# Fitting a minibinder to the helix of a coral protein

A lone tyrosine stands midway along the target's binding helix, among aliphatic and charged side chains and beside a short loop. The target is an ATP-binding protein from stony corals (Scleractinia), or possibly one domain of it.

Target sequence: MRKGQKYMAQEDGRVYFYFEKLGFPSGTFRQVLSKYVNGLLNTKGGMLVFGVEPRSRKIIGCDIKTRLHEDLFRLEFDNEVRTTRPTVSPSLCRFVVTRLEDFPGLSILEIKIGAGPIGEMFMNHAEQVFVVRRRQLFGPLIPQEIKDLVIAKYREEITSTCNLLSPVPKEKESQDPQVE

Starting minibinder: SHPFYIKLFMSSKKFRKGNFDYEIKEIMDEFLELMKKLAKFKKKNPKKAEELFQRQKHFPRKLEKLLKAIGDKKAAKYLEKKFKEGKKIYRKVS

Predicted complex (target, then binder):
């Protein structure tokens, strides 16, 4: 990756949010995470990309120079995830730093968030709920909006479970306990 | 801060007096039907049935807390009653 090149998003229908800056070690980076990680967990997952200008998608780079810098931002990310409820599976989260070829003091930070399990609704450390609709972040949801989301998630869980309990194929019967 | 949204929402709900929360009734009817199906499925695969039943517990708890927080005590009490009824259907010995 080189400064000034266009960032190449994957052609997979995934939602991408672009940020030019990481913000400061205290507050600003964590504030972005608390909103966007939550919204992605509650919807279909997606990517947060730091060091890219959102409008042009040009690579600008962000100031991650050292392993110590990377570790500090990883710790802030890990702290946000650990304080999310219910518990987030580590397999849903990826934190990747890629140094720019032409400016070794600059990097791109990519955070991949998977969709939460069917029927799960996540709250961030501030007990807020966000969602992503039409590639935009909405929230924090007001109590009625949270109620509507919980009902929708619950119906998804019920429907999913009902589909698993549809009439059993003969193949499923052969998977059941055998007569001995 | 936007207390007006909460106040306006609560006022709208009061002026809809006599309207039972049809969505809550509908979702709990679907839950009860699921519990009947799980009870039948339990005979074939008791371990899987129990796993699926345990997954059904957290949304009613969250929804009950939310209903209480927005002041809909009737809907919260209805949901609690129907969840207990569904547990009895699933656990029934016969």
């Amino acid at each position: 990756m080189r400064k000034g090149q266009k960032y190449m998003a994957q052609e997979d229908g995934r939602v991408y949010f672009y940020f030019e800056k990481l913000g400061f070690p205290s507050g600003t980076f964590r504030q972005v995470l608390s909103k966007y990680v939550n919204g992605l967990l509650n919807t279909k997952g997606g990517m947060l990309v730091f060091g890219v200008e959102p409008r042009s998608r040009k690579i600008i780079g962000c100031d991650i120079k050292t392993r110590l810098h990377e570790d500090l931002f990883r710790l802030e990310f890990d702290n946000e995830v650990r304080t999310t409820r219910p518990t987030v599976s580590p397999s849903l989260c990826r934190f990747v730093v890629t140094r720019l070829e032409d400016f070794p003091g600059l990097s791109i930070l990519e955070i991949k968030i998977g969709a939460g399990p069917i029927g799960e609704m996540f709250m961030n450390h501030a007990e807020q709920v966000f969602v992503v609709r039409r590639r935009q972040l909405f929230g924090p949801l007001i109590p009625q909006e949270i109620k509507d989301l919980v009902i929708a998630k619950y119906r998804e869980e019920i429907t999913s479970t009902c589909n698993l309990l549809s009439p059993v194929p003969k193949e499923k019967e052969s998977q059941d306990p055998q007569v001995e | 801060s936007h207390p007006f949204y909460i106040k306006l929402f609560m006022s709208s709900k009061k002026f809809r007096k006599g309207n039972f929360d049809y969505e809550i009734k509908e979702i709990m009817d679907e839950f009860l039907e699921l519990m009947k199906k799980l009870a039948k499925f339990k005979k074939k695969n008791p371990k899987k049935a129990e796993e699926l039943f345990q997954r059904q517990k957290h949304f009613p708890r969250k929804l009950e807390k939310l209903l209480k927080a927005i002041g809909d005590k009737k809907a919260a009490k209805y949901l609690e009653k129907k969840f207990k009824e569904g547990k009895k259907i699933y656990r029934k010995v016969s």

All structures and binding outcomes here are computed, not measured.

The binder has 94 residues, so numbers above 100 always belong to the target. Binder helix 2 runs along the target from Lys147 to Leu165, while helix 3 meets the tyrosine, Tyr154, and the loop around Gly119. Each mutant is made from, and compared with, the best design so far, called the working design.

## Around the target's tyrosine

The predicted binding call for Tyr5Lys with Phe59Tyr is no change. Position 5, in helix 1, has no steady target contact either way. On helix 3, Phe59 rests against Gly119, Val150, Lys153 and Tyr154. Tyrosine trades Val150 for Glu157 and hydrogen-bonds to the Gly119 backbone, but the binder shifts and its Lys62 loses a hydrogen bond to the Met121 backbone. Gain and loss may cancel.

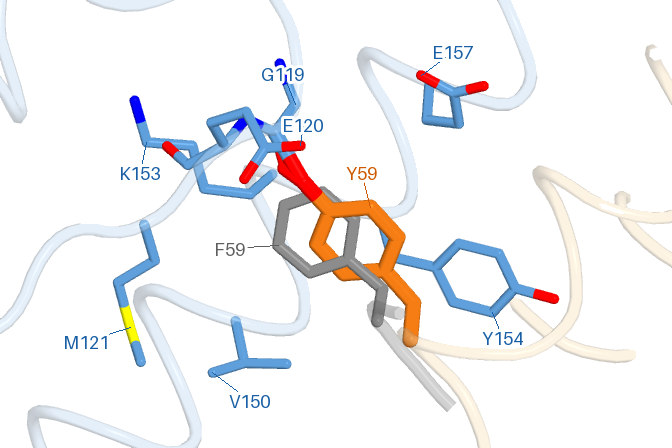
Phe59Tyr near target Gly119 and Tyr154, with the old side chain gray, the new one orange and target residues blue. The close-ups each come from a single predicted structure, whose polar contacts are dashed; the text follows the consensus of the predictions, so the two can differ.

Glu26Lys, Phe31Tyr and His58Asn together are modelled as on par with the working design. On helix 2, Lys26 gives up the salt bridge to Arg155, and either ring at 31 only grazes Tyr154 and Ile158. On helix 3, Asn58 loses a faint touch on the target loop. The salt bridge seems dispensable in this combination.

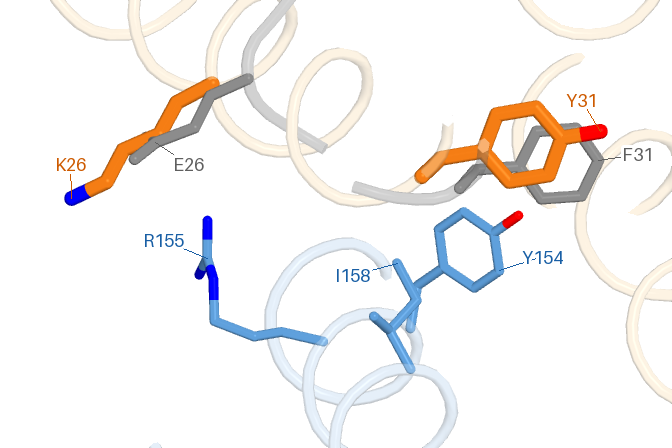
Phe31Tyr and Glu26Lys beside target Tyr154, Arg155 and Ile158.

For Ile6Lys, Gln56His and Phe59Ile, the computed binding outlook is neutral. Position 6 stays off the target. On helix 3, histidine keeps glutamine's hydrogen bond to Thr161 and adds packing against Tyr154, Glu157, Ile158 and Thr161. The smaller Ile59 reaches Glu157 but releases Gly119, Val150 and Lys153, so one change may mask another.

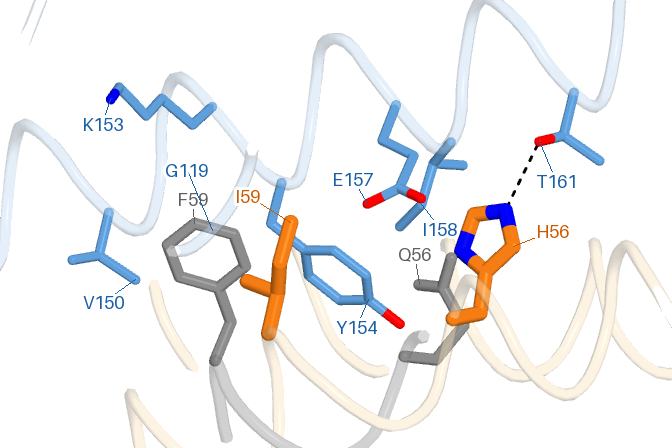
Phe59Ile and Gln56His among target Val150, Tyr154, Glu157 and Thr161.

## The margins of the site

If Phe9Met with Lys44Arg is tested, it is expected to come out level with the working design. Neither position, in helices 1 and 2 respectively, holds a steady target contact before or after, which probably explains the indifference.

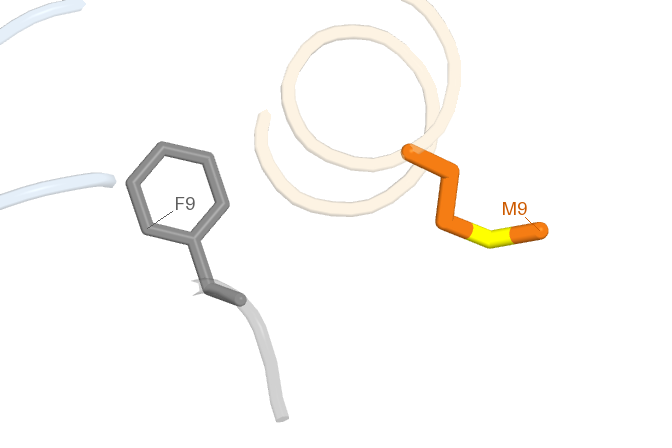
Phe9Met, with the old binder laid onto the new pose and no target residue close enough to draw.

The Ile24Val and Phe41Trp mutant is predicted to bind about as well. Shortening residue 24 removes its contacts with Lys147 and Ile151, while farther along helix 2, tryptophan leans on Leu165 as phenylalanine does. The pair appears tolerated, but the starting sequence remains the working design.

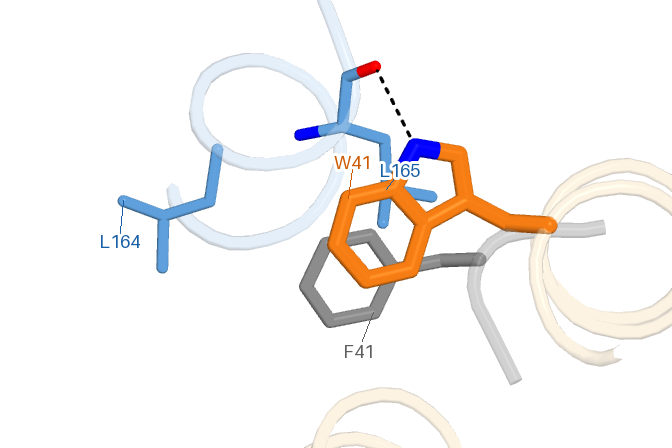
Phe41Trp beside target Leu164 and Leu165.

## The binder's interface leucines

With Leu52Ile and Leu63Glu, the modelled interaction is strongly disfavoured. In the working design, these helix 3 leucines touch Thr161 and the Val150 and Ile151 pair, respectively. The mutant cannot be placed reliably, so its contacts are unknown. Burying a carboxylate against two nonpolar side chains is a plausible cause, though Leu52Ile may contribute.

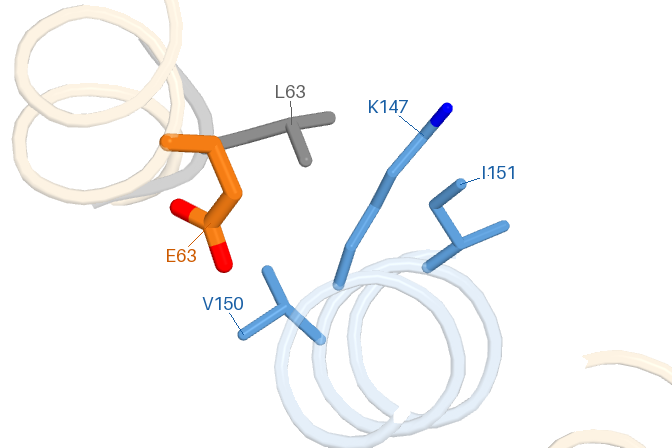
Leu63Glu laid onto the earlier design's pose, near target Lys147, Val150 and Ile151.

The predicted call for Leu34Ser, Arg55Lys and Gln56Lys is a loss. Leu34, on helix 2, nestles against Ile158, Thr161 and Cys162, whereas the small, polar serine holds none of them. Lys55 touches Leu164 in place of arginine's salt bridge to Glu157, and Lys56 drops the hydrogen bond to Thr161. The binder sits differently, perhaps because these neighbouring anchors go together.

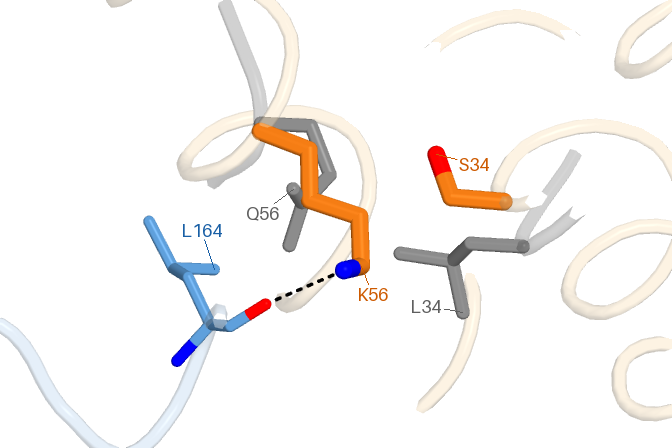
Gln56Lys and Leu34Ser with target Leu164, the old binder laid onto the new pose.

Phe9Leu with Leu66Lys is modelled as looser than the working design. Position 9 again has no steady contact. On helix 3, Leu66 lies against Ile146 and Lys147, but lysine turns to Met121 and Val150. The shifted binder gains a salt bridge from Asp72 to Lys147, yet loses the Lys62 hydrogen bond and Phe59's contact with Val150. A charge may suit this largely nonpolar patch poorly.

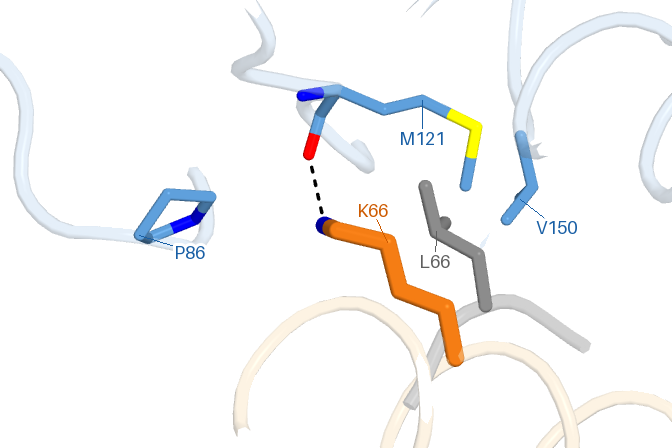
Leu66Lys near target Pro86, Met121 and Val150, the old binder laid onto the new pose.

The computed outlook for Leu34Val with Phe41Leu is negative. Val34 keeps Thr161 but no longer reaches Ile158 or Cys162, and Leu41 still meets Leu165. Lys62 also loses its hydrogen bond. Shrinking both side chains may thin the packing along helix 2, though their effects cannot be separated.

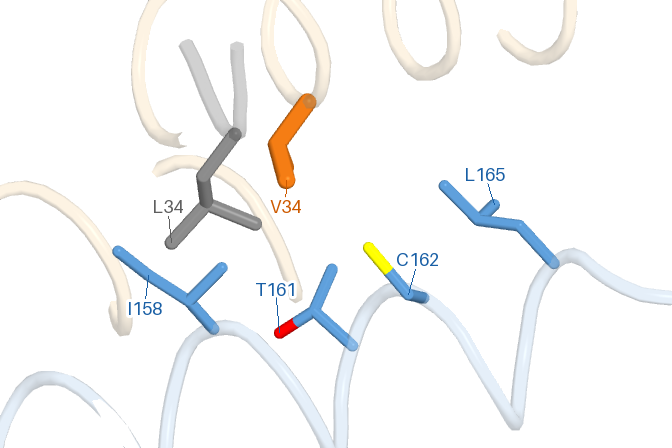
Leu34Val facing target Ile158, Thr161, Cys162 and Leu165.

## The target helix from Ile151 to Leu165

If tested, Phe4Tyr, Lys7Arg and Gln56His together are expected to come out ahead of the working design. Positions 4 and 7 make no steady target contact before or after. Where Gln56 hydrogen-bonds only to Thr161, His56 bonds to both Tyr154 and Thr161 and packs against them, Glu157 and Ile158. A flat ring with polar nitrogens suits this mixed surface and is the likeliest contributor, although it is not tested alone. As the binder shifts, Ile27 trades Ile158 for Ile151, and Leu34 leaves Cys162. All three changes enter the working design.

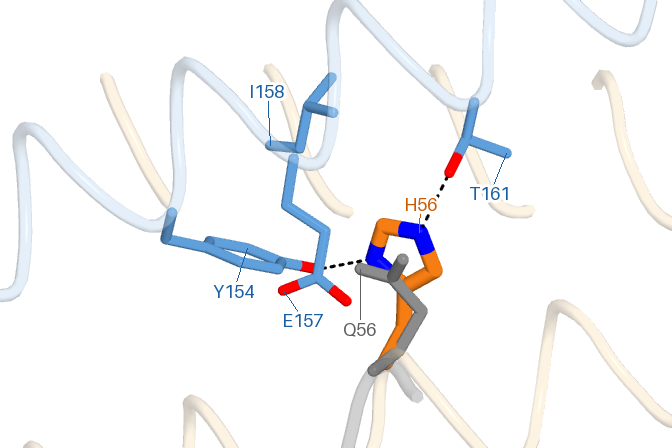
Gln56His among target Tyr154, Glu157, Ile158 and Thr161.

The Ile27Leu, Leu34Ser and Phe41Leu mutant is predicted to bind far worse. On helix 2, residue 27 exchanges Ile151 and Tyr154 for Ile158, Ser34 merely brushes the surface leucine covers, and Leu41 stays on Leu165. New helix 1 contacts with Glu127 and Pro143 apparently do not compensate. Weakened hydrophobic packing along helix 2 is a reasonable reading.

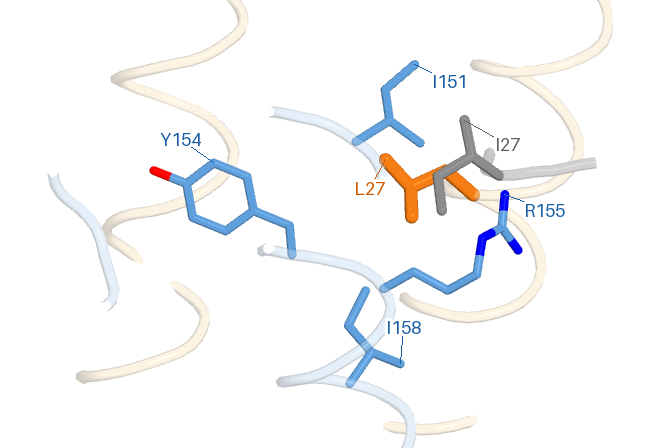
Ile27Leu beside target Ile151, Tyr154, Arg155 and Ile158.

With Ile27Phe and Phe41Asp, the modelled interaction is strongly disfavoured. Phe27 keeps Tyr154 and Arg155 but swaps Ile151 for Ile158 as the binder shifts. Asp41 still touches Leu165, now setting a charge where an aromatic ring was. A contact can persist while its chemistry deteriorates, and either that mismatch or the bulk at 27 could be responsible.

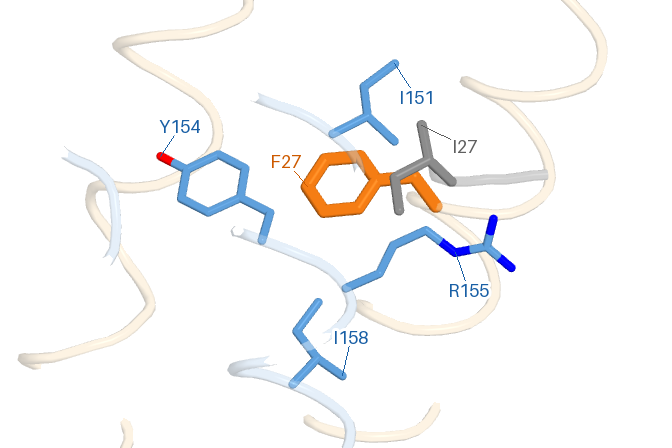
Ile27Phe beside target Ile151, Tyr154, Arg155 and Ile158.

The predicted call for Phe9Asp with Leu34Arg is a large loss. Position 9 remains off the target. Arg34 keeps leucine's partners, reaches Leu165 and adds hydrogen bonds to Ile158 and Thr161. However, His56 loses its Thr161 bond and Glu157 contact, and Leu63 leaves Ile151. Arginine may compete with histidine while paying to shed water, and Asp9 could unsettle the binder's own fold.

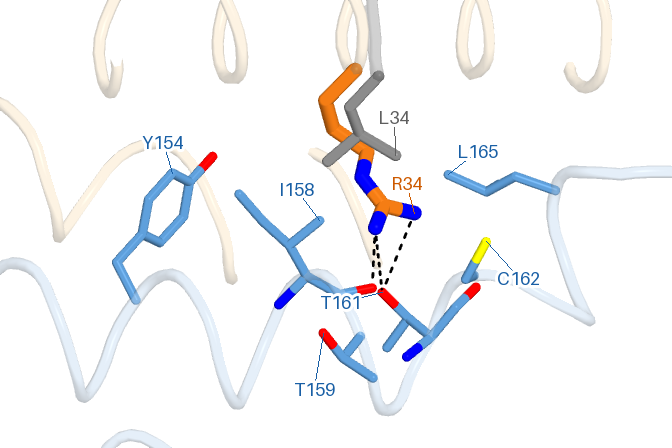
Leu34Arg near target Ile158, Thr161 and Leu165.

## The target loop and its surroundings

His56Trp with Phe59Leu is modelled as looser than the working design. Tryptophan retains the hydrogen bond to Thr161 but not the one to Tyr154. Leu59 stays on Tyr154 and exchanges Val150 for Gly119 and Glu157. The binder shifts, gaining contacts at Lys147 and Leu164 while Leu63 leaves Ile151. The larger ring may fit histidine's niche less well.

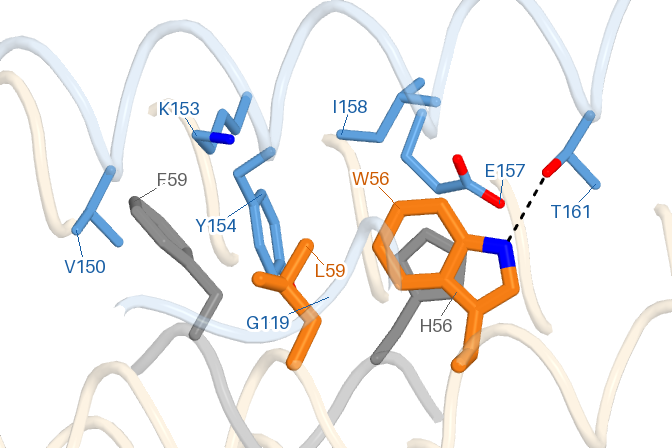
His56Trp and Phe59Leu among target Gly119, Val150, Tyr154 and Thr161.

The computed outlook for Leu34Val with Phe59Met is positive. In the working design, Phe59 rests only on Val150 and Tyr154. Methionine keeps both and adds Gly119, Glu120, Met121 and Lys153, suggesting that its flexible chain fits between loop and helix. Binder Pro60 also meets Tyr154. Val34 holds Ile158 but releases Thr161, and since it also appears in a losing mutant, methionine is the more plausible source of the gain. Both changes are carried forward.

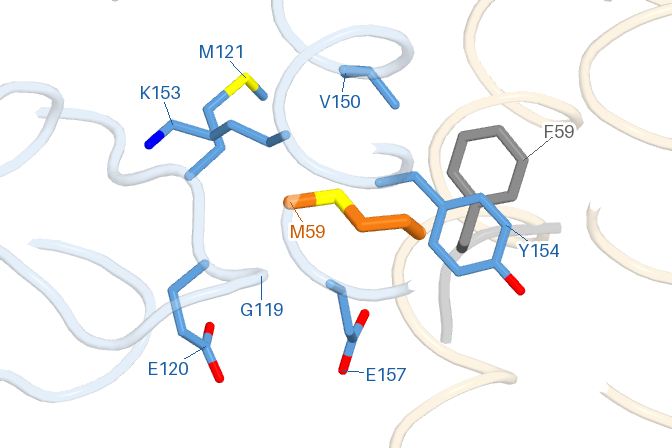
Phe59Met with target Gly119, Glu120, Met121, Val150, Lys153 and Tyr154.

If Tyr5Phe, Lys42Arg and Lys62Phe are tested together, they are expected to fall behind the working design. Positions 5 and 42 stay clear of the target. Lys62 by now only skims Met121, whereas phenylalanine covers Met121, Met123, Ile146 and Val150. Yet the binder shifts, Arg55 loses its Glu157 salt bridge and its hydrogen bond to the Ile118 backbone, and Leu63 leaves Ile151. Local packing seems to come at a greater cost elsewhere.

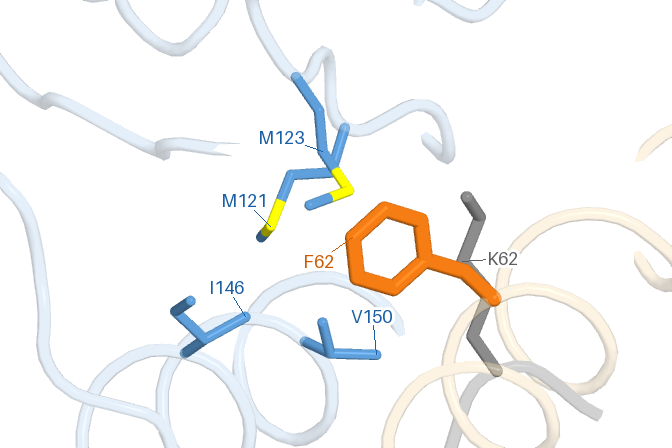
Lys62Phe against target Met121, Met123, Ile146 and Val150.

## Helix 1 and the binding face

The Tyr5Phe and Leu8Ile mutant is predicted to bind about as well as the working design, and is not kept. Neither helix 1 position steadily touches the target before or after. Arg55 loses its bond to Ile118, apparently at little cost.

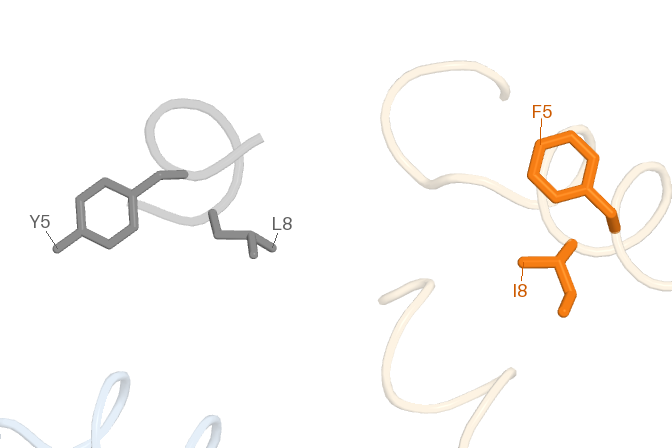
Leu8Ile and Tyr5Phe, with the old binder laid onto the new pose and no target residue near enough to draw.

With Ile24Asp and His56Ile, the modelled interaction is strongly disfavoured. In the working design, Ile24 lightly touches Lys147 and Ile151, and His56 hydrogen-bonds to Tyr154 and Thr161. No dependable arrangement emerges for the mutant, so only chemistry offers an explanation: isoleucine's side chain cannot form those bonds, and aspartate brings a charge near Ile151.

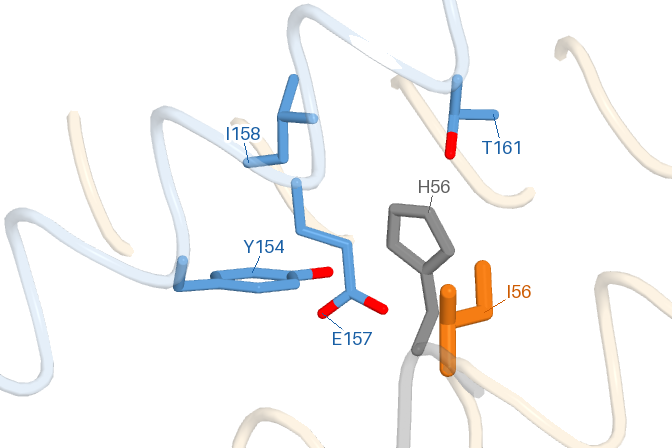
His56Ile laid onto the earlier design's pose, near target Tyr154, Glu157, Ile158 and Thr161.

## The whole interface

The best design carries Phe4Tyr, Lys7Arg, Leu34Val, Gln56His and Phe59Met. It is predicted to bind far better than the start, with a confidently modelled interface.

Final sequence: SHPYYIRLFMSSKKFRKGNFDYEIKEIMDEFLEVMKKLAKFKKKNPKKAEELFQRHKHMPRKLEKLLKAIGDKKAAKYLEKKFKEGKKIYRKVS

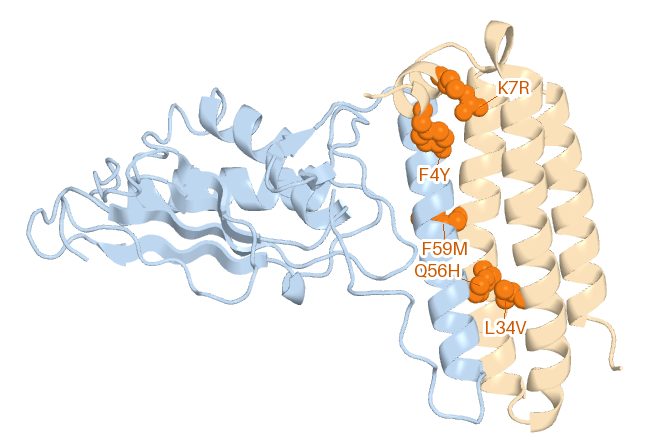
The final complex, with the target pale blue, the binder pale orange and side chains that differ from the start as orange spheres.

The predictions favour a binder that surrounds target Tyr154, here with Ile27, Phe31, His56, Met59 and Pro60. Position 56 seems best served by a compact ring that hydrogen-bonds to both Tyr154 and Thr161, and position 59 by a flexible nonpolar chain that reaches the loop. Both preferences are inferred from combined changes.

Around that centre, they favour hydrophobic side chains: leucine or valine at 34 against Ile158, Leu38 and an aromatic residue at 41 against Leu165, Leu63 against Val150 and Ile151, and Leu66 against Ile146. Salt bridges line the rim, joining Arg55 to Glu157, Glu23 to Lys147, and Glu26 and Glu30 to Arg155, though Glu26 appears replaceable.

They argue against charges at 34, 41, 63 or 66, serine at 34, and replacing Ile27 or His56. Extra contacts also look unprofitable when they disturb those that Arg55, His56 and Leu63 already make.